# Reading an antibody interface with tail protein X

Tail protein X, from a P2-like prophage of Novispirillaceae, offers a chemically mixed site. Helices and loops place charged side chains beside hydrophobic patches and exposed backbone. An antibody must cover the nonpolar surface while providing partners for the polar groups it buries.

Target sequence: MRTYAVDQDGIRLDRVVLDAYGTLAGAYEAVIEANPGLAGRIQALMAGDVVNLPSLPNPVQGAALPQRLFD

Starting antibody Fv: VH: QVQLQETGGGLVQPGASMKLSCKASGFTISDYNIYWVRQRPGQGLEWVAWILKVNDQTDYNDKVKGRATITRDTSSNTAYLQMSSLTSEDTAVYYCARFHYALDYWGQGTTVTVSS VL: DIVLTQTPLTLPVSPGQRATISCRASQSLLDFDINFLQWYQQKPGQPPKLLVYWATNLESGVPARFSGSGSGTDFTLTIHPVEPEDFATYFCQQGPTLHYTFGGGTKLEIK

Here is the predicted structure of the unmutated complex.
């Protein structure tokens, strides 16, 4: 599983996901599920955190955004 | 400096196959998502295929799915698009483009003409 | 797929004037407080060149006379003042998902 090592405090998880996958749709949820230990810090990761980057089970198909589970 | 250069276009007969190359310089091709995008004469832009830096995951526009393959080779720093069963609908300029939050760098394009 | 509709198809303007190009999406492009809408410029015989990403962010090296605005489904590219080198075709592109679609283009022409 590909990983990203966080090198400074305050990095947002959604930006890590965007850089890795080029999308948040489906990818953000997959990364959250692969990184349960980061759930409390998704807005501000800490240096030394390791983000697991899973393959997406089905590449997201174009017409609609998935329903988000959190506000 | 970041550059992409496509080669492999030309005149082809209907039913033939093609293999296009996209040579990257100034960056490592496996560190970025790569798109192939085409433009028919006098028309707009249409994505054809993409390959992700995460595990080289790929997908294709429905119009080419089943007859297109996108790959890349880190040792030559080159991405490829292979297509078979070409028709006149595939006549276009083919671009490769790098993704970094958007398609920030595009090659000059290579023209494929499928004669009727 | 998300459909992008650009208006007008052709926009005649004189140098020094303001040009306003519209792009409307068939569904919202807003996700995680990001509007996934890009603008590209294309001159004849050249590849597209990225101007604006995420609706409002100018790409490095793009002159400040270009600006993007809008949110959700309605987006605008504004050029003010128009310079002679700006006569080209402009495309919007959506990308909340990896299956990108492009608008049909707006040709900016000298009046």
């Amino acid at each position: 599983m590909r990983t990203y090592a966080v090198d400074q405090d305050g990095i947002r998880l959604d930006r890590v996901v965007l850089d890795a996958y080029g999308t948040l749709a489906g990818a953000y949820e997959a990364v959250i599920e692969a990184n349960p230990g980061l759930a409390g810090r998704i807005q501000a990761l800490m240096a030394g955190d390791v983000v697991n980057l899973p393959s997406l089970p089905n590449p997201v198909q174009g017409a609609a955004l998935p329903q988000r589970l959190f506000d | 400096q970041v550059q992409l250069q496509e080669t492999g276009g030309g005149l082809v007969q209907p039913g033939a196959s093609m293999k296009l190359s996209c040579k990257a310089s100034g960056f490592t091709i496996s560190d970025y998502n790569i798109y192939w995008v085409r433009q028919r004469p006098g028309q707009g832009l249409e994505w054809v295929a993409w390959i992700l830096k995460v595990n080289d995951q790929t997908d294709y526009n429905d119009k080419v799915k089943g007859r297109a393959t996108i790959t890349r080779d880190t040792s030559s720093n080159t991405a490829y698009l292979q297509m078979s069963s070409l028709t006149s609908e595939d006549t276009a300029v083919y671009y490769c483009a790098r993704f970094h939050y958007a398609l920030d760098y595009w090659g000059q394009g290579t023209t494929v003409t499928v004669s009727s | 797929d998300i459909v992008l509709t650009q208006t007008p198809l052709t926009l005649p303007v004189s140098p020094g004037q303001r040009a306003t190009i519209s792009c409307r999406a068939s569904q919202s492009l807003l996700d995680f407080d990001i509007n996934f809408l890009q603008w590209y410029q294309q001159k004849p015989g050249q590849p597209p060149k990225l101007l604006v990403y995420w609706a409002t962010n100018l790409e490095s090296g793009v002159p400040a006379r270009f600006s993007g605005s809008g949110s959700g489904t309605d987006f605008t590219l504004t050029i003010h003042p128009v310079e002679p080198e700006d006569f080209a075709t402009y495309f919007c592109q959506q990308g909340p998902t990896l299956h990108y679609t492009f608008g049909g283009g707006t040709k900016l022409e000298i009046k």

All structures and binding effects here are computed predictions, not measurements. HC and LC mark the antibody's heavy and light chains, each numbered sequentially. Every variant is compared with the incumbent, the best design so far, and a substitution is kept only if it ranks higher.

## CDR-H2

Problem: What follows from D to Y at position 59 of HC?

Solution: The substitution is predicted to be harmless, and the incumbent stays. HC D59 only grazes target P59, whereas tyrosine rests against target V60. HC F99 and Y101 also gain helix contacts, yet the extra packing brings no predicted benefit.

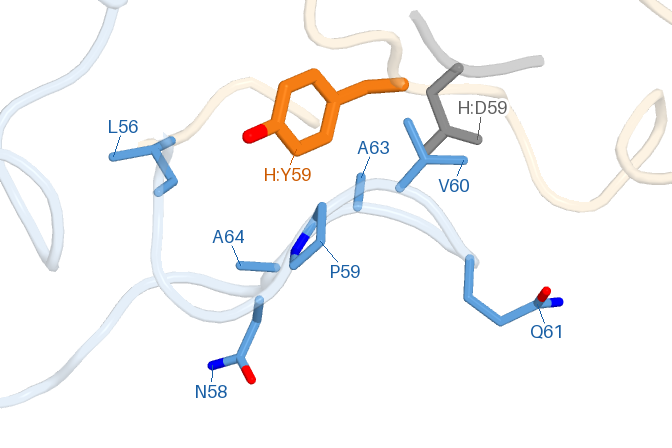
HC D to Y at position 59 near target P59 and V60, with the old side chain gray, the new orange and the target blue. In every panel, a dashed line is a polar contact in that particular model; some don't hold up in repeat predictions, and the text doesn't count them.

Problem: How does V to W at position 54 of HC fare?

Solution: It is a large predicted loss. Valine fits against target A20 and Y21 in the helix, while the tryptophan variant cannot be placed reliably. The indole ring is probably too bulky here.

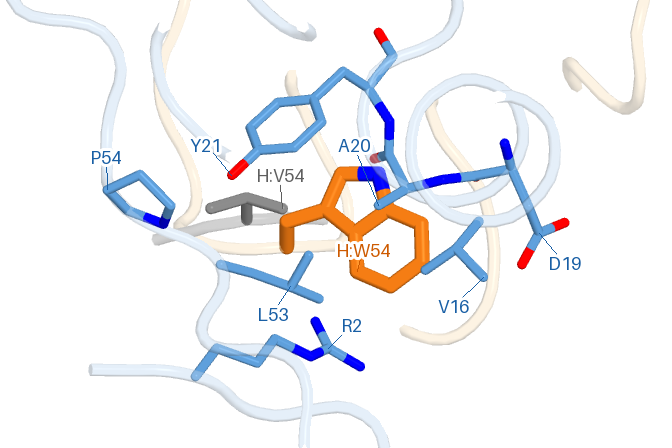
HC V to W at position 54, overlaid on the earlier pose, near target A20 and Y21.

Problem: What about Q to I at position 57 of HC?

Solution: This variant ranks far lower. Glutamine lies along target S55 and L56 and hydrogen-bonds to the latter's backbone. Isoleucine's side chain cannot make that bond, which may explain why its binding geometry is uncertain.

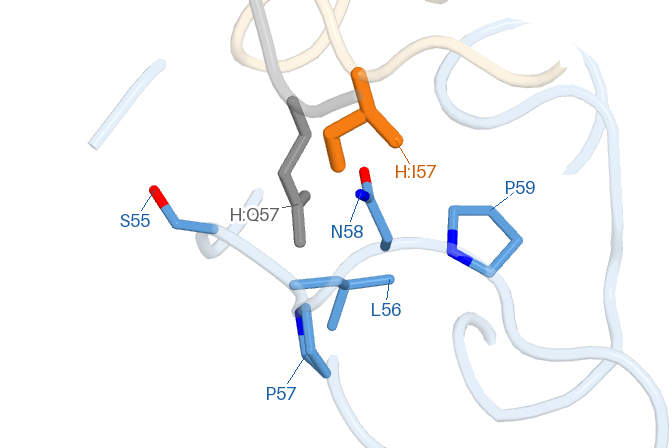
HC Q to I at position 57 beside target S55 and L56.

## CDR-H3 and CDR-L3

Problem: What does F to G at position 99 of HC do?

Solution: It is predicted to be harmful. Phenylalanine covers target G22, and with glycine no dependable arrangement emerges. Removing the side chain plausibly leaves a gap and loosens CDR-H3.

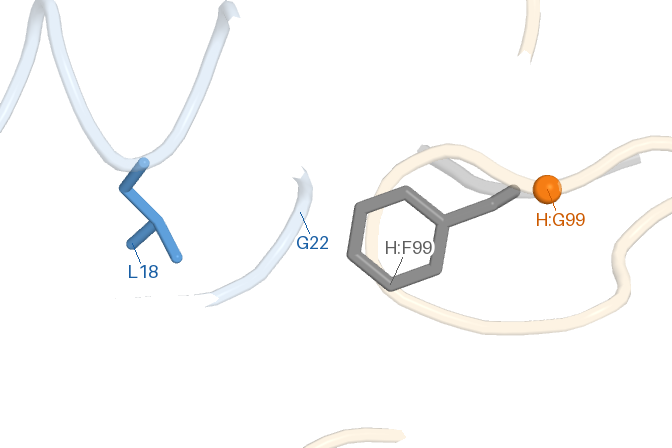
HC F to G at position 99 near target L18 and G22.

Problem: How does T to A at position 97 of LC compare?

Solution: The variant ranks lower. Threonine leans on target V60, while the alanine variant's placement is doubtful. Alanine lacks threonine's hydroxyl and branching methyl, and either might matter against this target loop.

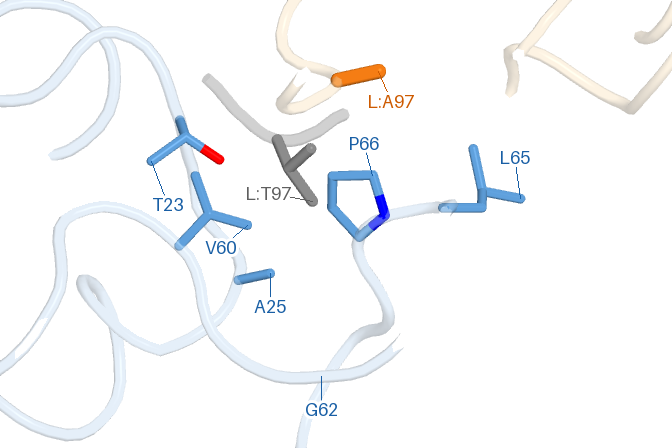
LC T to A at position 97 near target V60 and G62.

Problem: What comes of H to N at position 100 of HC?

Solution: A predicted gain makes this variant the incumbent. Histidine just brushes target D19, and asparagine has no lasting target contact. Elsewhere, LC I34 meets target R15, while HC Y101 leaves target D19. These shifts offer no clear explanation, though the smaller residue may help the loop settle.

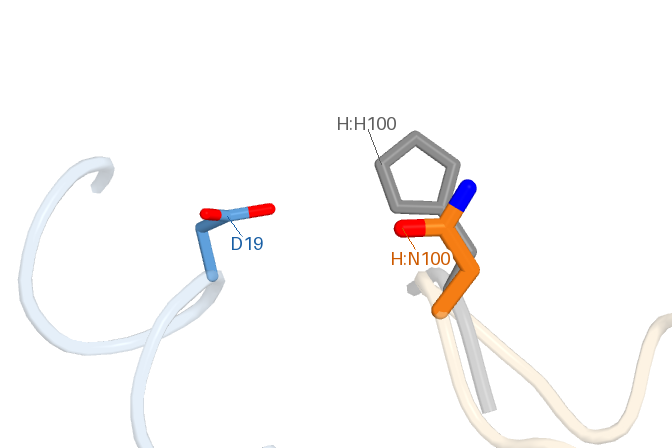
HC H to N at position 100 near target D19.

## Across the heavy-chain loops

Problem: What is the effect of S to Y at position 30 of HC?

Solution: The result is a predicted loss. Serine in CDR-H1 hardly reaches target R2, whereas tyrosine lies against it and adds a backbone hydrogen bond. However, HC K53 loses its hydrogen bond to the backbone of target D19. The new contact may come at the expense of a more useful one.

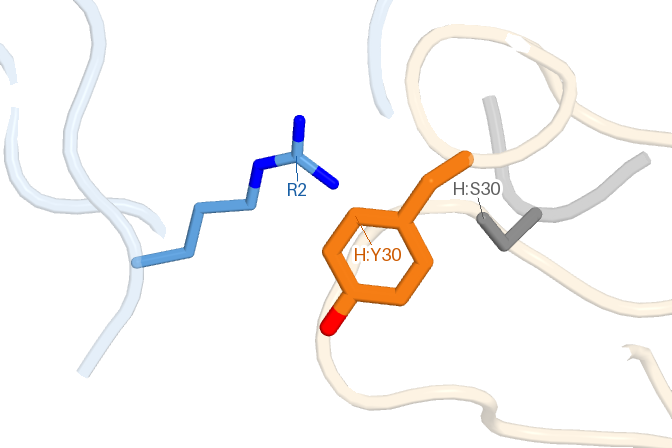
HC S to Y at position 30 beside target R2.

Problem: How does F to L at position 99 of HC fare?

Solution: It ranks higher and joins HC N100 in the incumbent. Leucine only skims target G22, which phenylalanine covers, so added contact is not the explanation. Given the glycine result, this position seems to favor some hydrophobic bulk, but less than an aromatic ring.

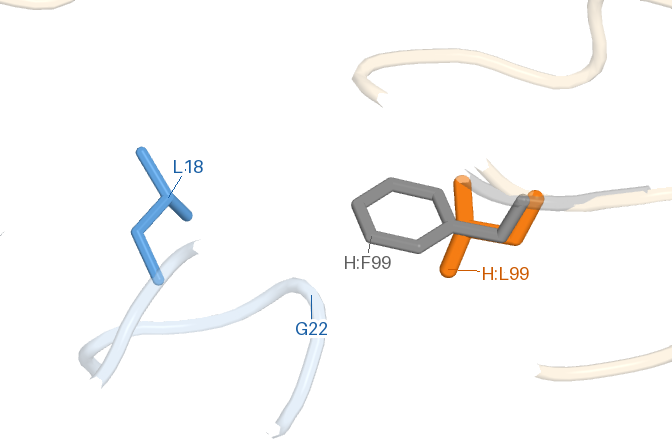
HC F to L at position 99 near target L18 and G22.

Problem: What follows from K to Q at position 53 of HC?

Solution: The substitution is predicted to be very harmful. Lysine forms a salt bridge with target D19, bonds to its backbone and rests on target R2 and A20; its own backbone also bonds to that arginine. The glutamine variant has no trustworthy placement, probably because a neutral amide cannot replace the charge pairing.

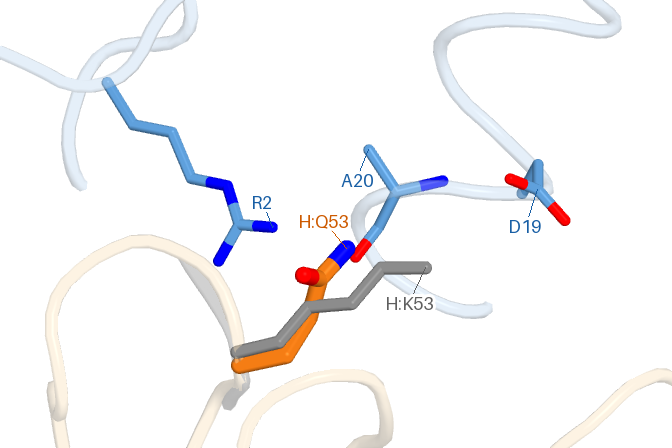
HC K to Q at position 53, overlaid on the earlier pose, near target R2, D19 and A20.

Problem: What does Q to E at position 57 of HC do?

Solution: It brings a large predicted loss. Glutamine's contacts with target S55 and L56 give way to an uncertain complex. Glutamate has nearly the same shape but is charged and cannot donate a hydrogen bond. Together with isoleucine, this suggests that the target backbone needs a neutral donor.

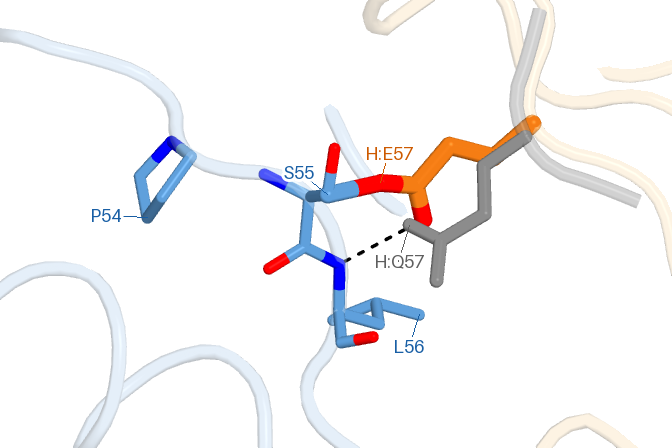
HC Q to E at position 57 beside target P54, S55 and L56.

## Around the target's helix end

Problem: How does L to A at position 98 of LC compare?

Solution: It ranks far lower. Leucine in CDR-L3 spans target G22, T23 and Q61, with a backbone hydrogen bond to the last. The alanine variant cannot be positioned with confidence; a methyl group is probably too short to bridge the two target loops.

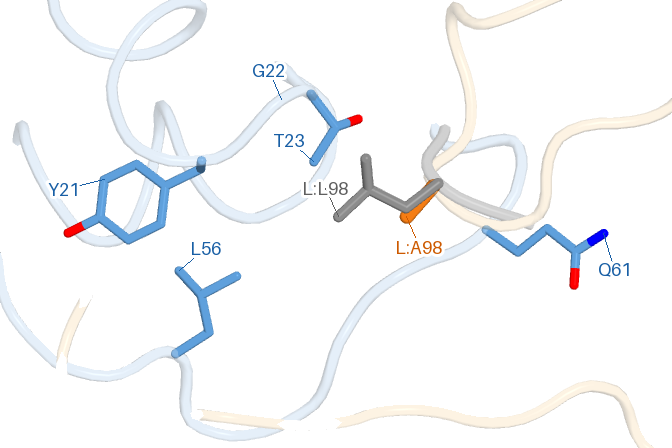
LC L to A at position 98 near target G22, T23 and Q61.

Problem: What about L to Y at position 52 of HC?

Solution: A large predicted loss follows. Leucine in CDR-H2 sits just within reach of target Y21 and L56, and tyrosine leaves the binding mode unresolved. Light contact need not mean spare room: the ring may crowd its neighbors.

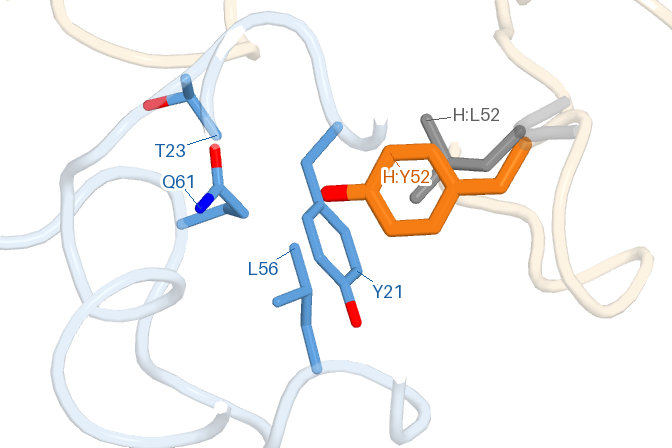
HC L to Y at position 52, overlaid on the earlier pose, near target Y21 and L56.

Problem: What comes of V to F at position 54 of HC?

Solution: This variant ranks far below the incumbent. Valine now nestles among target A20, Y21 and L53, while phenylalanine yields no reliable fit. Both aromatic substitutions point to a hydrophobic niche with little extra space.

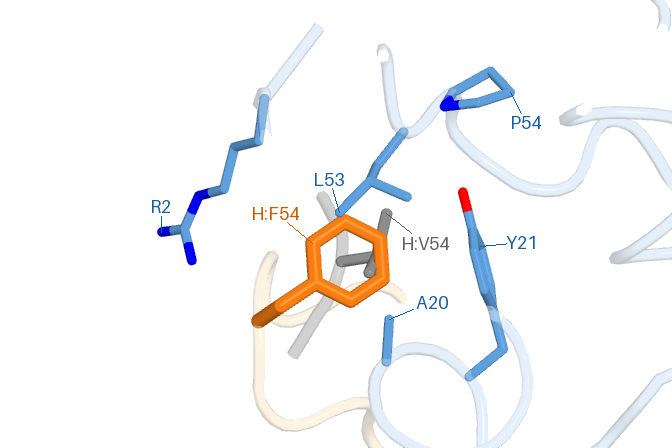
HC V to F at position 54 near target A20, Y21 and L53.

Problem: What is the effect of D to Y at position 31 of LC?

Solution: It is predicted to be strongly harmful. Aspartate in CDR-L1 touches target L65 and forms a salt bridge with target R68. Tyrosine contacts target L24, A25 and L65 and hydrogen-bonds to target E29, while other contacts rearrange across both chains. The new interactions apparently cannot repay the lost charge pair.

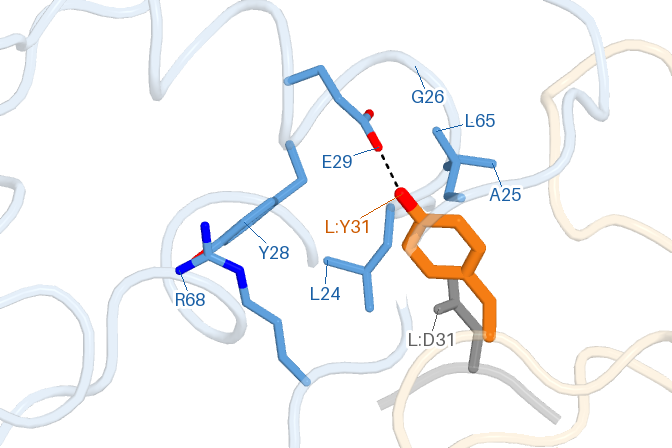
LC D to Y at position 31 near target L24, A25, E29, L65 and R68.

## The CDR3 loops of both chains

Problem: How does Y to P at position 101 of HC fare?

Solution: It is predicted to be helpful and enters the incumbent alongside HC L99 and N100. By now tyrosine makes no persistent target contact, and neither does proline. Contacts therefore do not explain the result, although proline may restrict CDR-H3 to a useful shape.

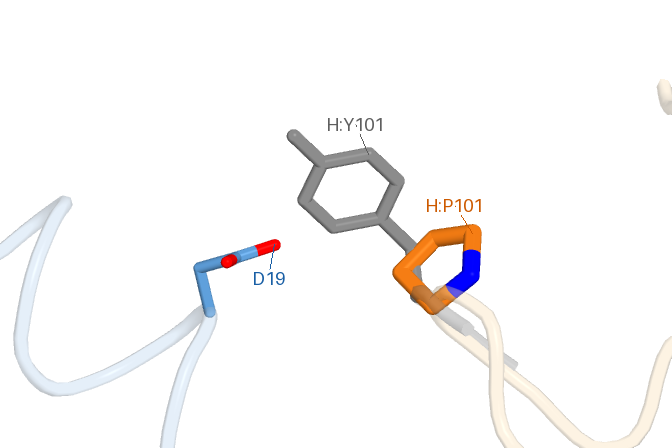
HC Y to P at position 101 near target D19.

Problem: What follows from L to F at position 99 of HC?

Solution: Restoring the starting residue ranks far lower. Phenylalanine again covers target G22, which leucine scarcely meets. The preference for leucine thus holds beside HC P101, perhaps because the ring fits the loop less comfortably.

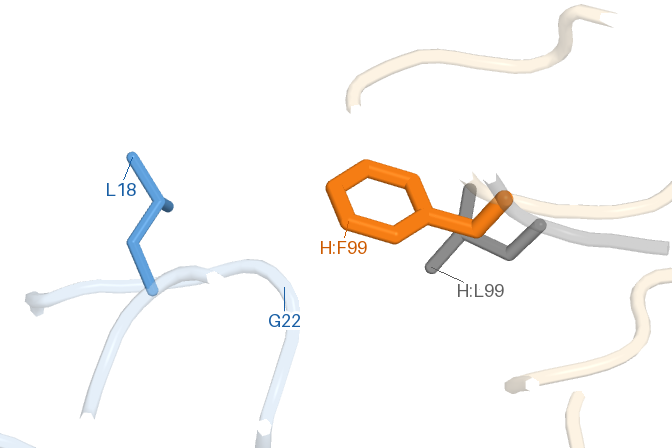
HC L to F at position 99 near target L18 and G22.

Problem: What does P to Y at position 96 of LC do?

Solution: It ranks about level, so the incumbent stays. Both residues use their backbone to hydrogen-bond to target T23, while the side-chain contact moves from target L65 to A25. Other contacts come and go, and the preserved backbone bond may explain the tolerance.

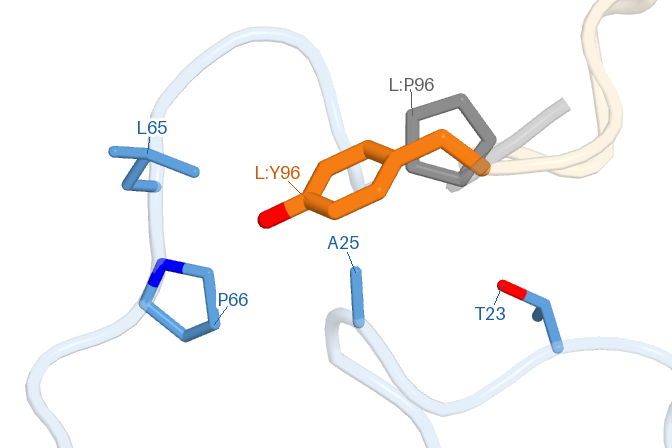
LC P to Y at position 96 near target T23, A25 and L65.

## What the target asks of a binder

The best design carries three HC substitutions: F to L at position 99, H to N at position 100 and Y to P at position 101. It ranks far higher than the start, with moderate confidence in its predicted interface.

Final antibody Fv: VH: QVQLQETGGGLVQPGASMKLSCKASGFTISDYNIYWVRQRPGQGLEWVAWILKVNDQTDYNDKVKGRATITRDTSSNTAYLQMSSLTSEDTAVYYCARLNPALDYWGQGTTVTVSS VL: DIVLTQTPLTLPVSPGQRATISCRASQSLLDFDINFLQWYQQKPGQPPKLLVYWATNLESGVPARFSGSGSGTDFTLTIHPVEPEDFATYFCQQGPTLHYTFGGGTKLEIK

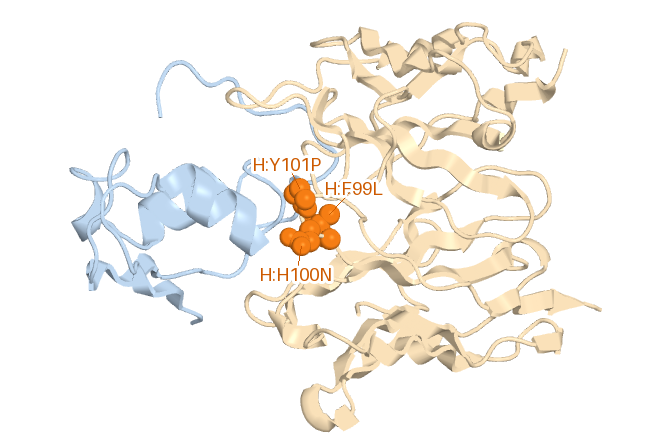
The final complex, with the target pale blue, the binder pale orange and the changed side chains as orange spheres.

The predictions favor two charge pairs, HC K53 with target D19 and LC D31 with target R68. They also favor a compact hydrophobic residue at HC 54, a neutral hydrogen-bond donor at HC 57, and leucine and threonine over alanine at LC 98 and 97, respectively. HC N33 and N55 add hydrogen bonds, and LC F32, F36, W54 and H99 add packing, though these positions remain untested.

In CDR-H3, the predictions favor leucine, asparagine and proline at HC 99 to 101, which seem to contribute through loop shape more than direct contact. They argue against aromatic rings at HC 30, 52, 54 and 99, glycine at HC 99, and trading a salt bridge for extra packing.